# Editing a nanobody against an AsnC family transcriptional regulator

The target is an AsnC family transcriptional regulator from Sphingomonadaceae, or possibly one domain of it.

Target sequence: MMQRFFIFVQAATGKASELGVAIAKSRISYIKDISSISGKWDLLLRVEIDGRRDVSQDVISQLFRFPNIVKTKTVVAYAVYDPADYTLEDDFD

Starting nanobody, numbered sequentially along the chain: QVQLQESGGGLVQAGGSLRLSCAASGTIVSSNIMGWYRQAPGKERELVAGILISGSTIYADSVKSRFTISRDNAKNTVYLQMNSLKPEDTAVYYCAALGVGEDSRKYWGQGTQVTVSS

Modelled complex:
Amino acid sequence: MMQRFFIFVQAATGKASELGVAIAKSRISYIKDISSISGKWDLLLRVEIDGRRDVSQDVISQLFRFPNIVKTKTVVAYAVYDPADYTLEDDFD
Amino acid sequence: QVQLQESGGGLVQAGGSLRLSCAASGTIVSSNIMGWYRQAPGKERELVAGILISGSTIYADSVKSRFTISRDNAKNTVYLQMNSLKPEDTAVYYCAALGVGEDSRKYWGQGTQVTVSS
């Protein structure tokens, strides 16, 4: 079952755009998209991976390659709403 | 307070060997991804070698088979054995640590100069 994580990334000063491009070009399969965000964090990575133990070893280890990463915060995300679990009123025919 | 202190740099002739050491305090090397970067004048800092918490290693293509990263948990120290050195390996070498988990910060040493003469 796929597990979803969001990784907030702080880049070295003035390096956020360069870092985002470098991560995108690395084609890390677990990273599904990269957003530039406002506030104290520079980038937001959406990660989908099979099994939650692999995030800290597989994804964080690949991020170690990028010298412009200052710090990260990893958040596990669980669906609050999944349309597949939603009972529709149209079940009454 | 996390501190990383490199040692073992110096001048060496091409084809020679050096062993760099990175002594850590304020953190445990086996609880971090540990590694070595290098930066030549006017160039960007690049990854040379890394050792994961599991003990698995990664290397830049330009150094693989010539350089070996290792760690000694009893001494809380990470090593970079550099063999068959080339003038292109001349750079300041930095030790780095990155913790894994919910909150992670990268820490850097001060750097040690390696100069390879032809």

All structures and effects on binding described here are computer predictions, and none is a laboratory measurement.

Round 1. With serine in place of Ile28 and methionine in place of Lys106, the nanobody outperforms the starting design in silico and becomes the parent for further edits. Position 28, in CDR1, makes no lasting contact with either side chain. In CDR3, Lys106 hydrogen-bonds to the backbone of the target's Phe66. Methionine gives up that bond and lies against the target's Phe64, keeping the main-chain hydrogen bond to target Val70. A flexible, nonpolar side chain plausibly suits this aromatic neighbor, although the paired edits cannot be credited separately.

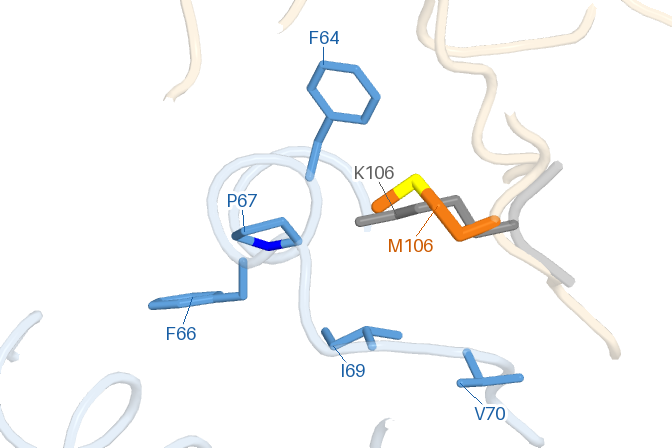
Methionine (orange) in place of the binder's Lys106 (gray), with target residues Phe64, Phe66, Pro67, Ile69 and Val70 in blue. These views use one predicted model apiece and draw its polar contacts as dashes; the description keeps to bonds found in a majority of the models.

Round 2. Leucine in place of Ser54, together with leucine in place of Val100, underperforms the parent by a wide margin in silico. In CDR2, Ser54 grazes the target's Gln57, whereas leucine finds no stable partner. In CDR3, Leu100 keeps valine's contact with target Ile60 and also reaches Gln57, but the binder's Ile33 loses touch with Ile60. The added bulk may disturb the fit along this target helix.

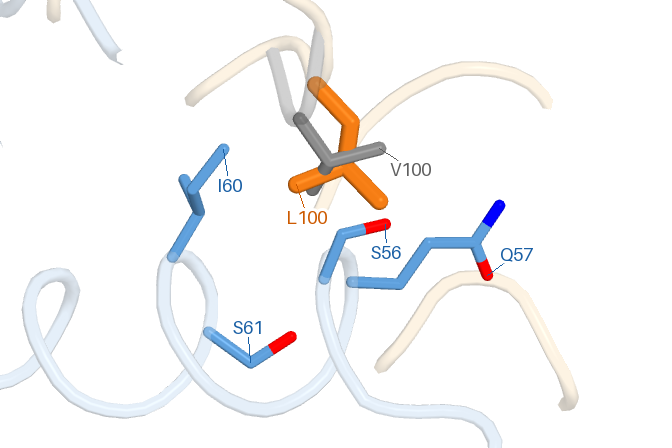
Leucine in place of the binder's Val100, beside target Ser56, Gln57, Ile60 and Ser61.

Round 3. CDR2 receives phenylalanine in place of Leu52 and valine in place of Ile58, and the variant heavily underperforms in silico. Leu52 rests against the target's Ser61, and the larger ring extends to target Gln57 as well. Position 58 has no persistent contact before or after. Meanwhile the binder's Val100 parts from target Ile60, so the ring may gain its polar neighbor at the cost of a hydrophobic contact.

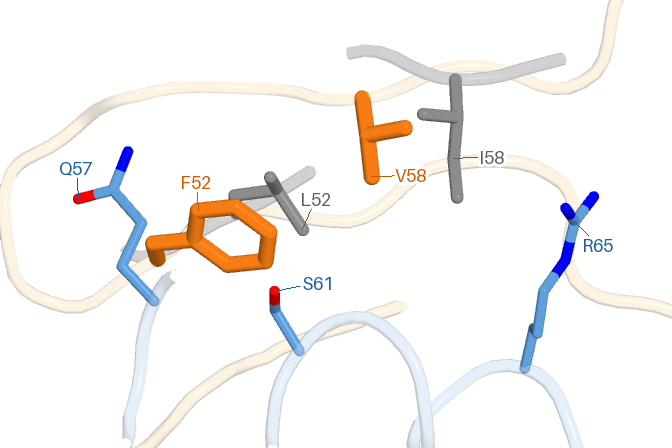
Phenylalanine in place of the binder's Leu52 and valine in place of its Ile58, with target Gln57, Ser61 and Arg65.

Round 4. Arginine in place of Ser54 and leucine in place of Arg105 yield a design that greatly underperforms the parent in silico. Arg54 forms a salt bridge with the target's Asp54 and leans on target Gln57, which serine only brushes. In CDR3, Leu105 stays against the target's Lys71 while removing a pairing of positive charges. Both changes look helpful, and the contacts leave the loss unexplained.

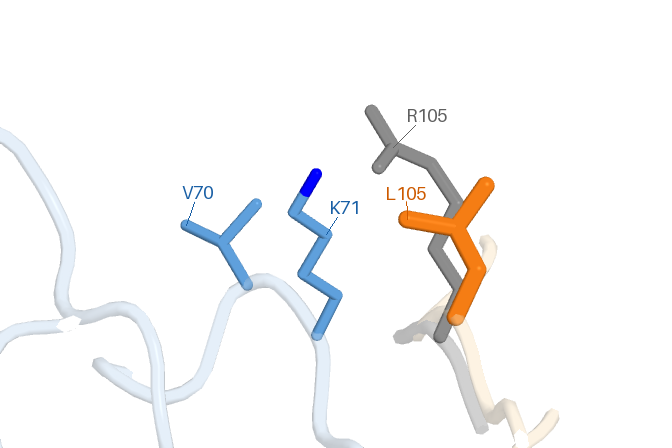
Leucine in place of the binder's Arg105, near target Val70 and Lys71.

Round 5. A variant with methionine in place of Ala96 and alanine in place of Ser104, both in CDR3, underperforms in silico. Position 96 touches the target's Phe64 with either residue, and position 104 keeps its main-chain hydrogen bond to target Thr72. The binder even gains contacts, from Ile58 to target Phe64 and from Met106 to target Ile69. Nothing here clearly accounts for the decline, a reminder that more contact need not mean a better design.

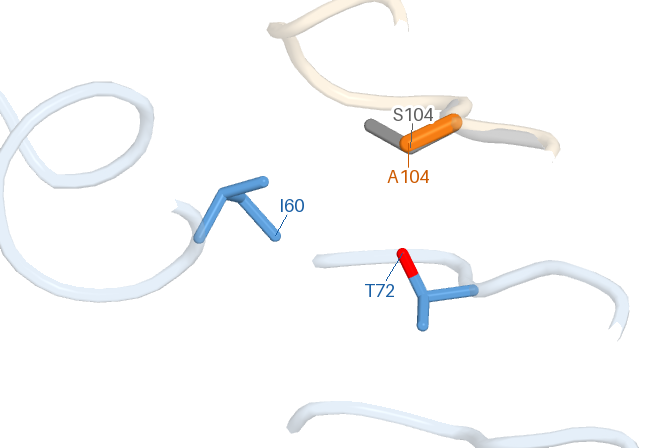
Alanine in place of the binder's Ser104, shown with target Ile60 and Thr72.

Round 6. Glutamine in place of Ala96 is combined with tyrosine in place of Glu102, and the pair underperforms the parent in silico. Gln96 trades alanine's nonpolar contact with target Phe64 for a hydrogen bond to that residue's backbone. Tyr102, in CDR3, keeps the main-chain bond to target Thr74, but lies against Val55 and Thr74 instead of Lys73. The binder's Ile58 and Met106 gain contacts, while its Ile33, Tyr37 and Leu52 lose theirs with target Ile60, Phe64 and Ser61, respectively. This suggests that the larger side chains shift the binder on the helix.

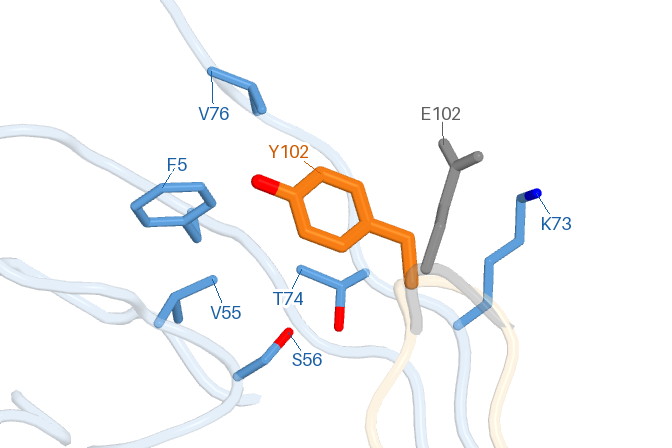
Tyrosine in place of the binder's Glu102, with target Val55, Lys73 and Thr74 among the surrounding residues.

Round 7. With proline in place of Gly99 and threonine in place of Asp103, the design severely underperforms in silico. The model cannot place it reliably on the target, so only the old contacts are informative. Gly99 lightly touches the target's Ile60, and Asp103 forms a salt bridge with target Lys73. Threonine cannot supply that charge, and proline restricts the backbone where glycine leaves it free. Either change could unsettle CDR3.

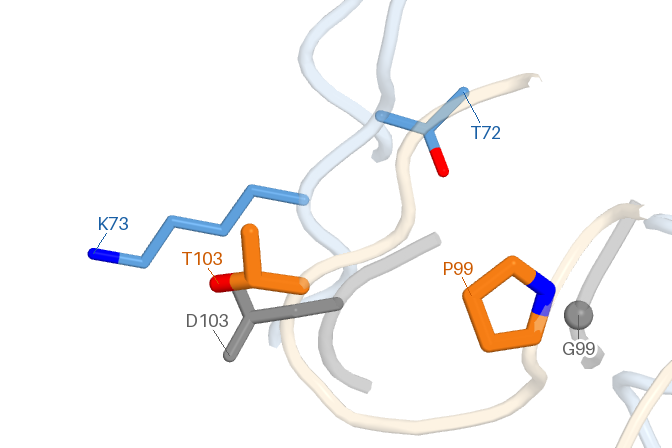
Threonine in place of the binder's Asp103 and proline in place of its Gly99, with target Thr72 and Lys73.

Round 8. Serine in place of Val100, made alone, performs on a par with the parent in silico and is not carried forward. Valine touches the target's Ile60, while serine sits against target Ser56. The hydrophobic contact at this position therefore appears dispensable.

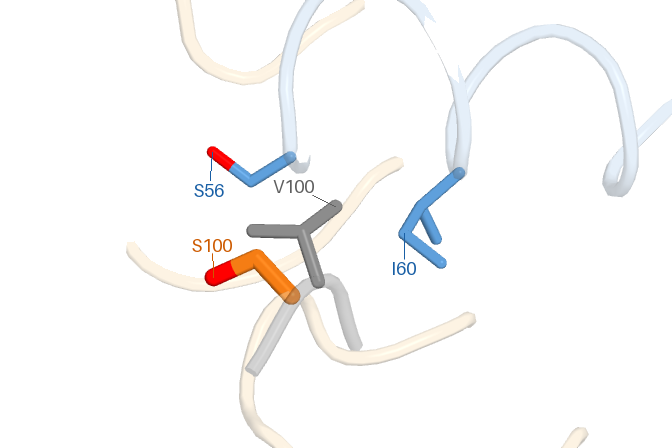
Serine in place of the binder's Val100, next to target Ser56 and Ile60.

Round 9. The CDR3 edits are tryptophan in place of Leu98 and glycine in place of Asp103, and the result underperforms sharply in silico. Leu98 nestles against the target's Ile60 and Phe64, and tryptophan spreads further, to Leu63 and Ile69. Gly103 loses the salt bridge to target Lys73 and merely skims Thr72. The broader hydrophobic contact may fail to repay the lost charge pair, or the ring itself may fit poorly.

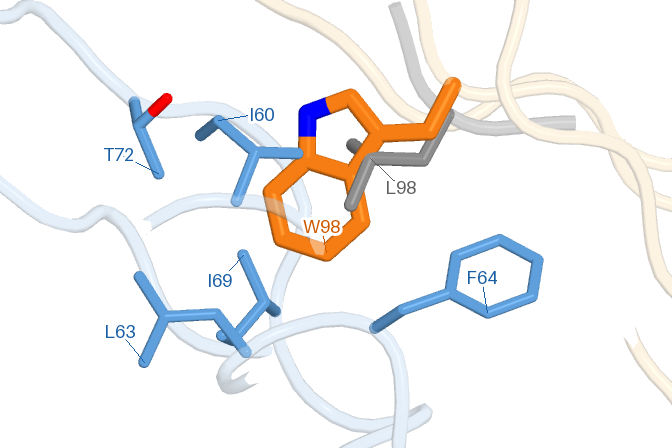
Tryptophan in place of the binder's Leu98, among target Ile60, Leu63, Phe64, Ile69 and Thr72.

Round 10. Asparagine in place of Ser54 plus isoleucine in place of Leu98 underperforms the parent by a large margin in silico. Like serine, Asn54 only just reaches the target's Gln57. Ile98 keeps target Phe64 but loses Ile60, and the binder's Ala96 also comes away from Phe64. Isoleucine branches closer to the backbone than leucine, which may prevent it from spanning the patch, though the edit at 54 could contribute.

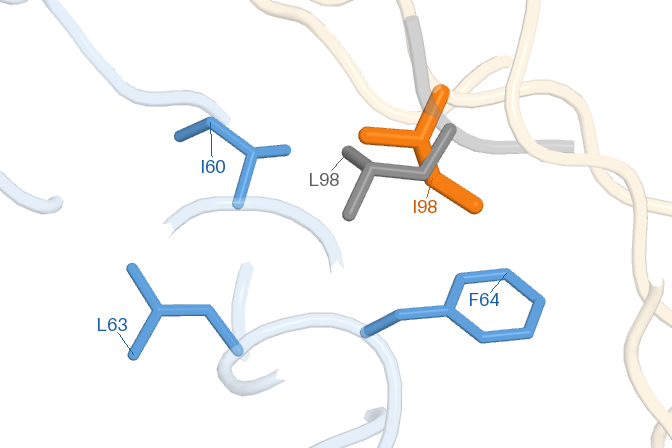
Isoleucine in place of the binder's Leu98, facing target Ile60, Leu63 and Phe64.

Round 11. Aspartate in place of Ile58 roughly matches the parent in silico, and isoleucine stays. Neither side chain holds a consistent contact with the target. Although the target's Arg65 is in the vicinity, the new negative charge forms no stable salt bridge with it.

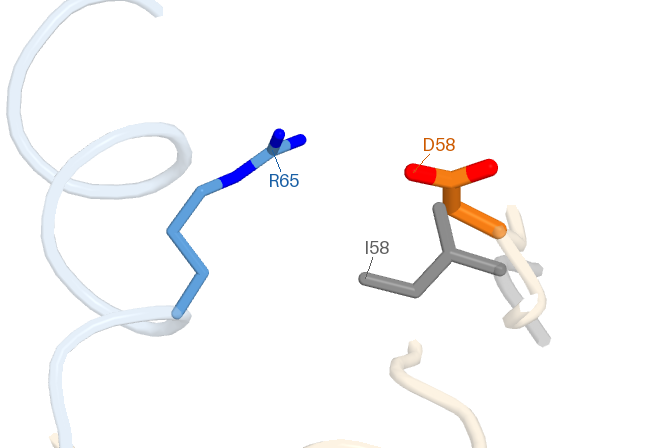
Aspartate in place of the binder's Ile58, shown with target Arg65.

Round 12. On its own, isoleucine in place of Met106 drastically underperforms in silico. Methionine lies against the target's Phe64 while its backbone bonds to target Val70, but the isoleucine variant has no dependable docked position. Hydrophobic character alone is evidently insufficient. Lysine and methionine, which both support the backbone bond, are long and unbranched, so branching near the main chain may be the obstacle.

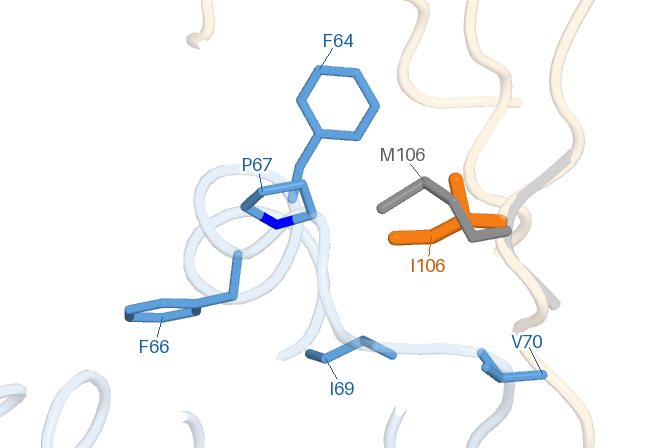
Isoleucine in place of the binder's Met106, overlaid on the parent's pose with target Phe64, Phe66, Pro67, Ile69 and Val70.

Round 13. When threonine in place of Glu102 accompanies tyrosine in place of Arg105, the design underperforms in silico. Thr102 preserves the main-chain bond to the target's Thr74 but loses glutamate's contact with target Lys73. Tyr105 rests on target Lys71 without arginine's like charge. As in round 6, removing an acid beside Lys73 may be costly, and as in round 4, removing the arginine brings no net gain in the combination tried.

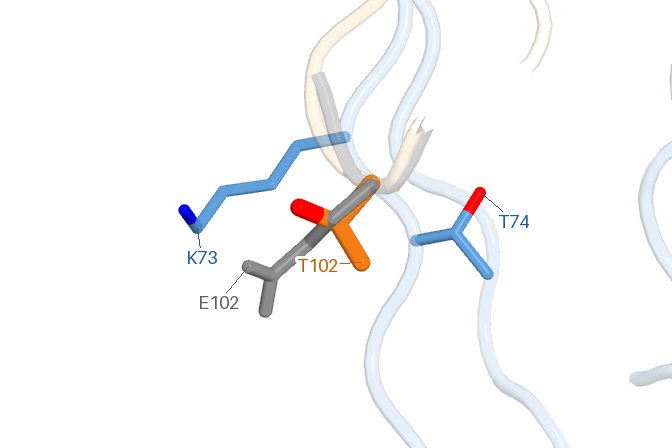
Threonine in place of the binder's Glu102, alongside target Lys73 and Thr74.

Round 14. Threonine in place of Ile33 joins serine in place of Val100, and this design outperforms the parent in silico, taking over that role. In CDR1, Ile33 touches the target's Ile60, Ser61 and Phe64. Threonine keeps Phe64 and hydrogen-bonds to Ser61, while Ser100 again swaps target Ile60 for Ser56. The binder's Leu98 now also reaches target Leu63, and its Arg105 no longer holds its charge close to target Lys71. Since Ser100 alone changed little in round 8, the gain probably comes from giving Ser61 a polar partner, though the edits may cooperate.

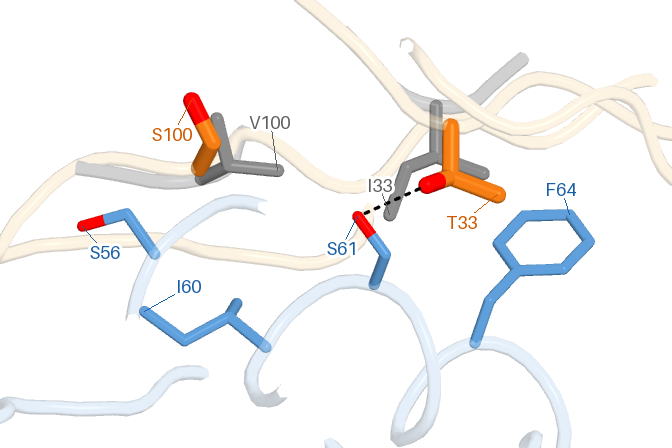
Threonine in place of the binder's Ile33 and serine in place of its Val100, with target Ser56, Ile60, Ser61 and Phe64.

Round 15. Carrying glutamate in place of Leu98 and proline in place of Met106, the nanobody vastly underperforms its new parent in silico. No trustworthy complex emerges. In the parent, Leu98 covers the target's Ile60, Leu63 and Phe64, an unwelcoming surface for a charge. Proline also lacks the backbone NH that position 106 could offer target Val70, so either edit might be responsible.

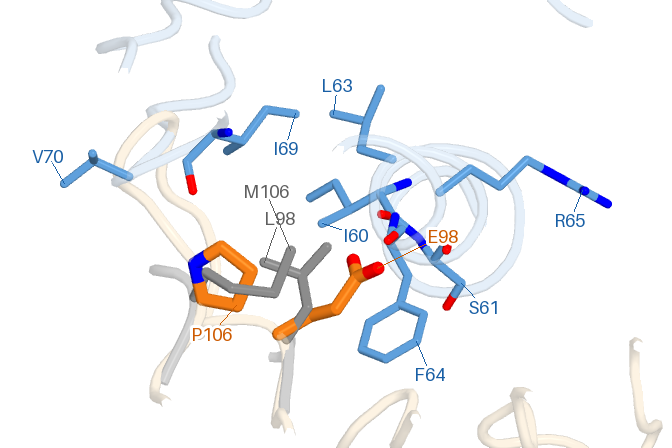
Glutamate in place of the binder's Leu98 and proline in place of its Met106, superimposed on the parent's pose near target Ile60, Leu63, Phe64 and Val70.

Round 16. Asparagine in place of Thr33 outperforms the parent in silico and is carried forward. It retains the hydrogen bond to the target's Ser61 and the contact with target Phe64, and now also fits snugly against Ser61. The binder's framework residue Leu47 shifts from Phe64 to target Arg65, which the binder's Ile58 also meets. The gain belongs to this single edit, perhaps because the longer amide fills the space better while remaining polar.

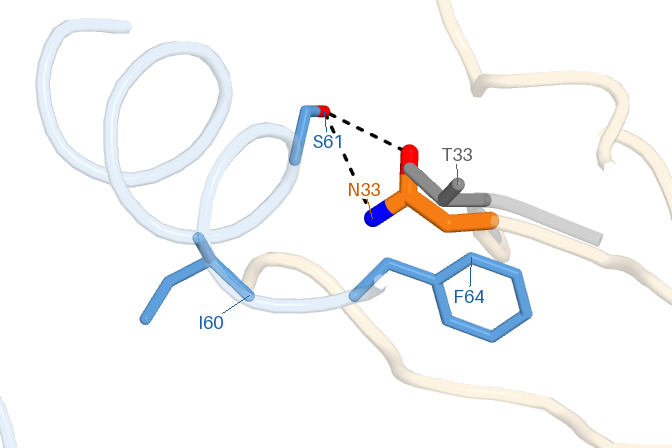
Asparagine in place of the binder's Thr33, beside target Ile60, Ser61 and Phe64.

Round 17. Valine in place of Leu98 underperforms steeply in silico. Like isoleucine in round 10, it keeps the target's Phe64 and loses Ile60. The binder's Asn33 moves from target Ser61 to Ile60, giving up its hydrogen bond, and the binder's Tyr37 loses its bond to the backbone of target Arg65. New contacts, from binder Arg45 to target Pro67 and from binder Ser54 to target Gln57, do not compensate. Leucine's reach seems to keep the surrounding interface aligned.

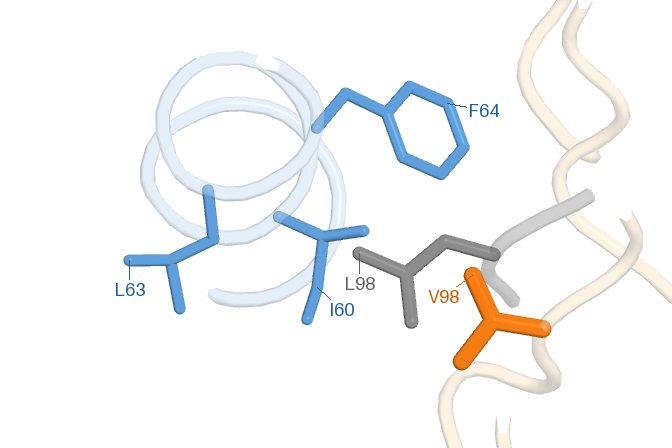
Valine in place of the binder's Leu98, opposite target Ile60, Leu63 and Phe64.

Round 18. Isoleucine in place of Ser100, paired with proline in place of Met106, underperforms the parent dramatically in silico. In this parent, Ser100 touches the target's Gln57, and Met106 holds target Phe64 and Val70. The variant cannot be docked with any certainty. Proline at 106 is shared with round 15, which makes a disrupted backbone pairing the likely cause, although neither round isolates it.

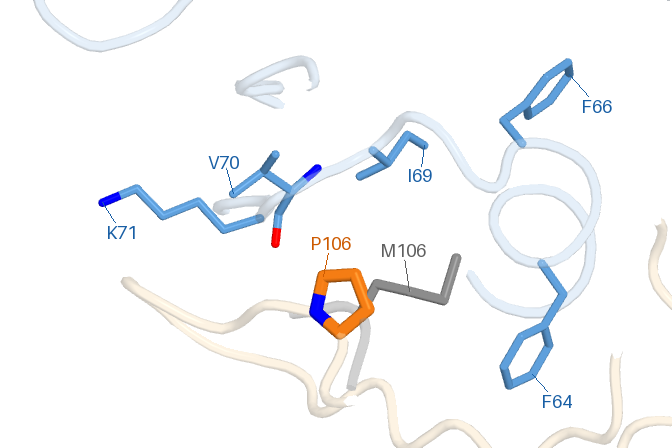
Proline in place of the binder's Met106, with target Phe64, Phe66, Ile69, Val70 and Lys71.

The best design overall comes from round 16. It differs from the start by Ser28, Asn33, Ser100 and Met106, has a confidently predicted interface, and far outperforms the starting nanobody in silico.

Final sequence: QVQLQESGGGLVQAGGSLRLSCAASGTSVSSNNMGWYRQAPGKERELVAGILISGSTIYADSVKSRFTISRDNAKNTVYLQMNSLKPEDTAVYYCAALGSGEDSRMYWGQGTQVTVSS

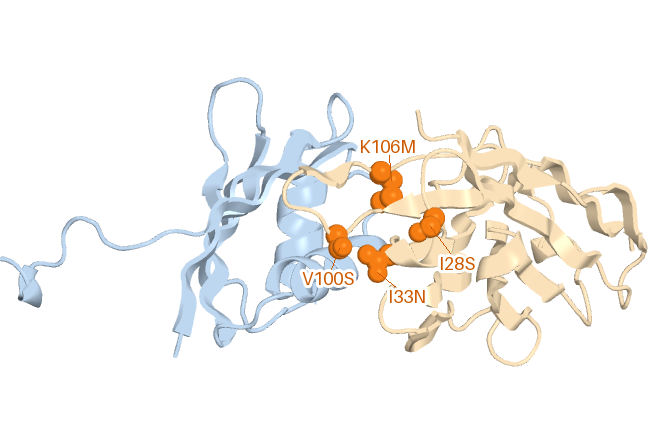
The final complex, with the target in pale blue, the binder in pale orange and the side chains that differ from the start as orange spheres.

Against this target, the predictions favor a binder that covers the hydrophobic helix face at Ile60 and Phe64 while pairing CDR3 with the neighboring strand. On the binder, the helix face is best served by leucine at 98 and a long, unbranched methionine at 106, with a small alanine at 96. Binder position 33 favors a polar partner for target Ser61, with asparagine the best residue tried, and position 100 tolerates serine.

Along the strand, the favored design keeps main-chain hydrogen bonds from binder positions 102, 104 and 106 to target Thr74, Thr72 and Val70. It also keeps Glu102 and Asp103, the latter bridging to target Lys73. From the framework, Tyr37 bonds to the backbone of target Phe64 and Arg65, and Trp108 rests on target Pro67.

The predictions most clearly disfavor valine at binder position 98 and isoleucine at 106. Evidence from paired edits also argues against proline at 99 or 106, other replacements of Leu98, removal of the CDR3 acids, loss of Arg105, and larger side chains at 52, 54 or 96. Throughout, preserving the existing fit appears to matter more than simply adding contacts.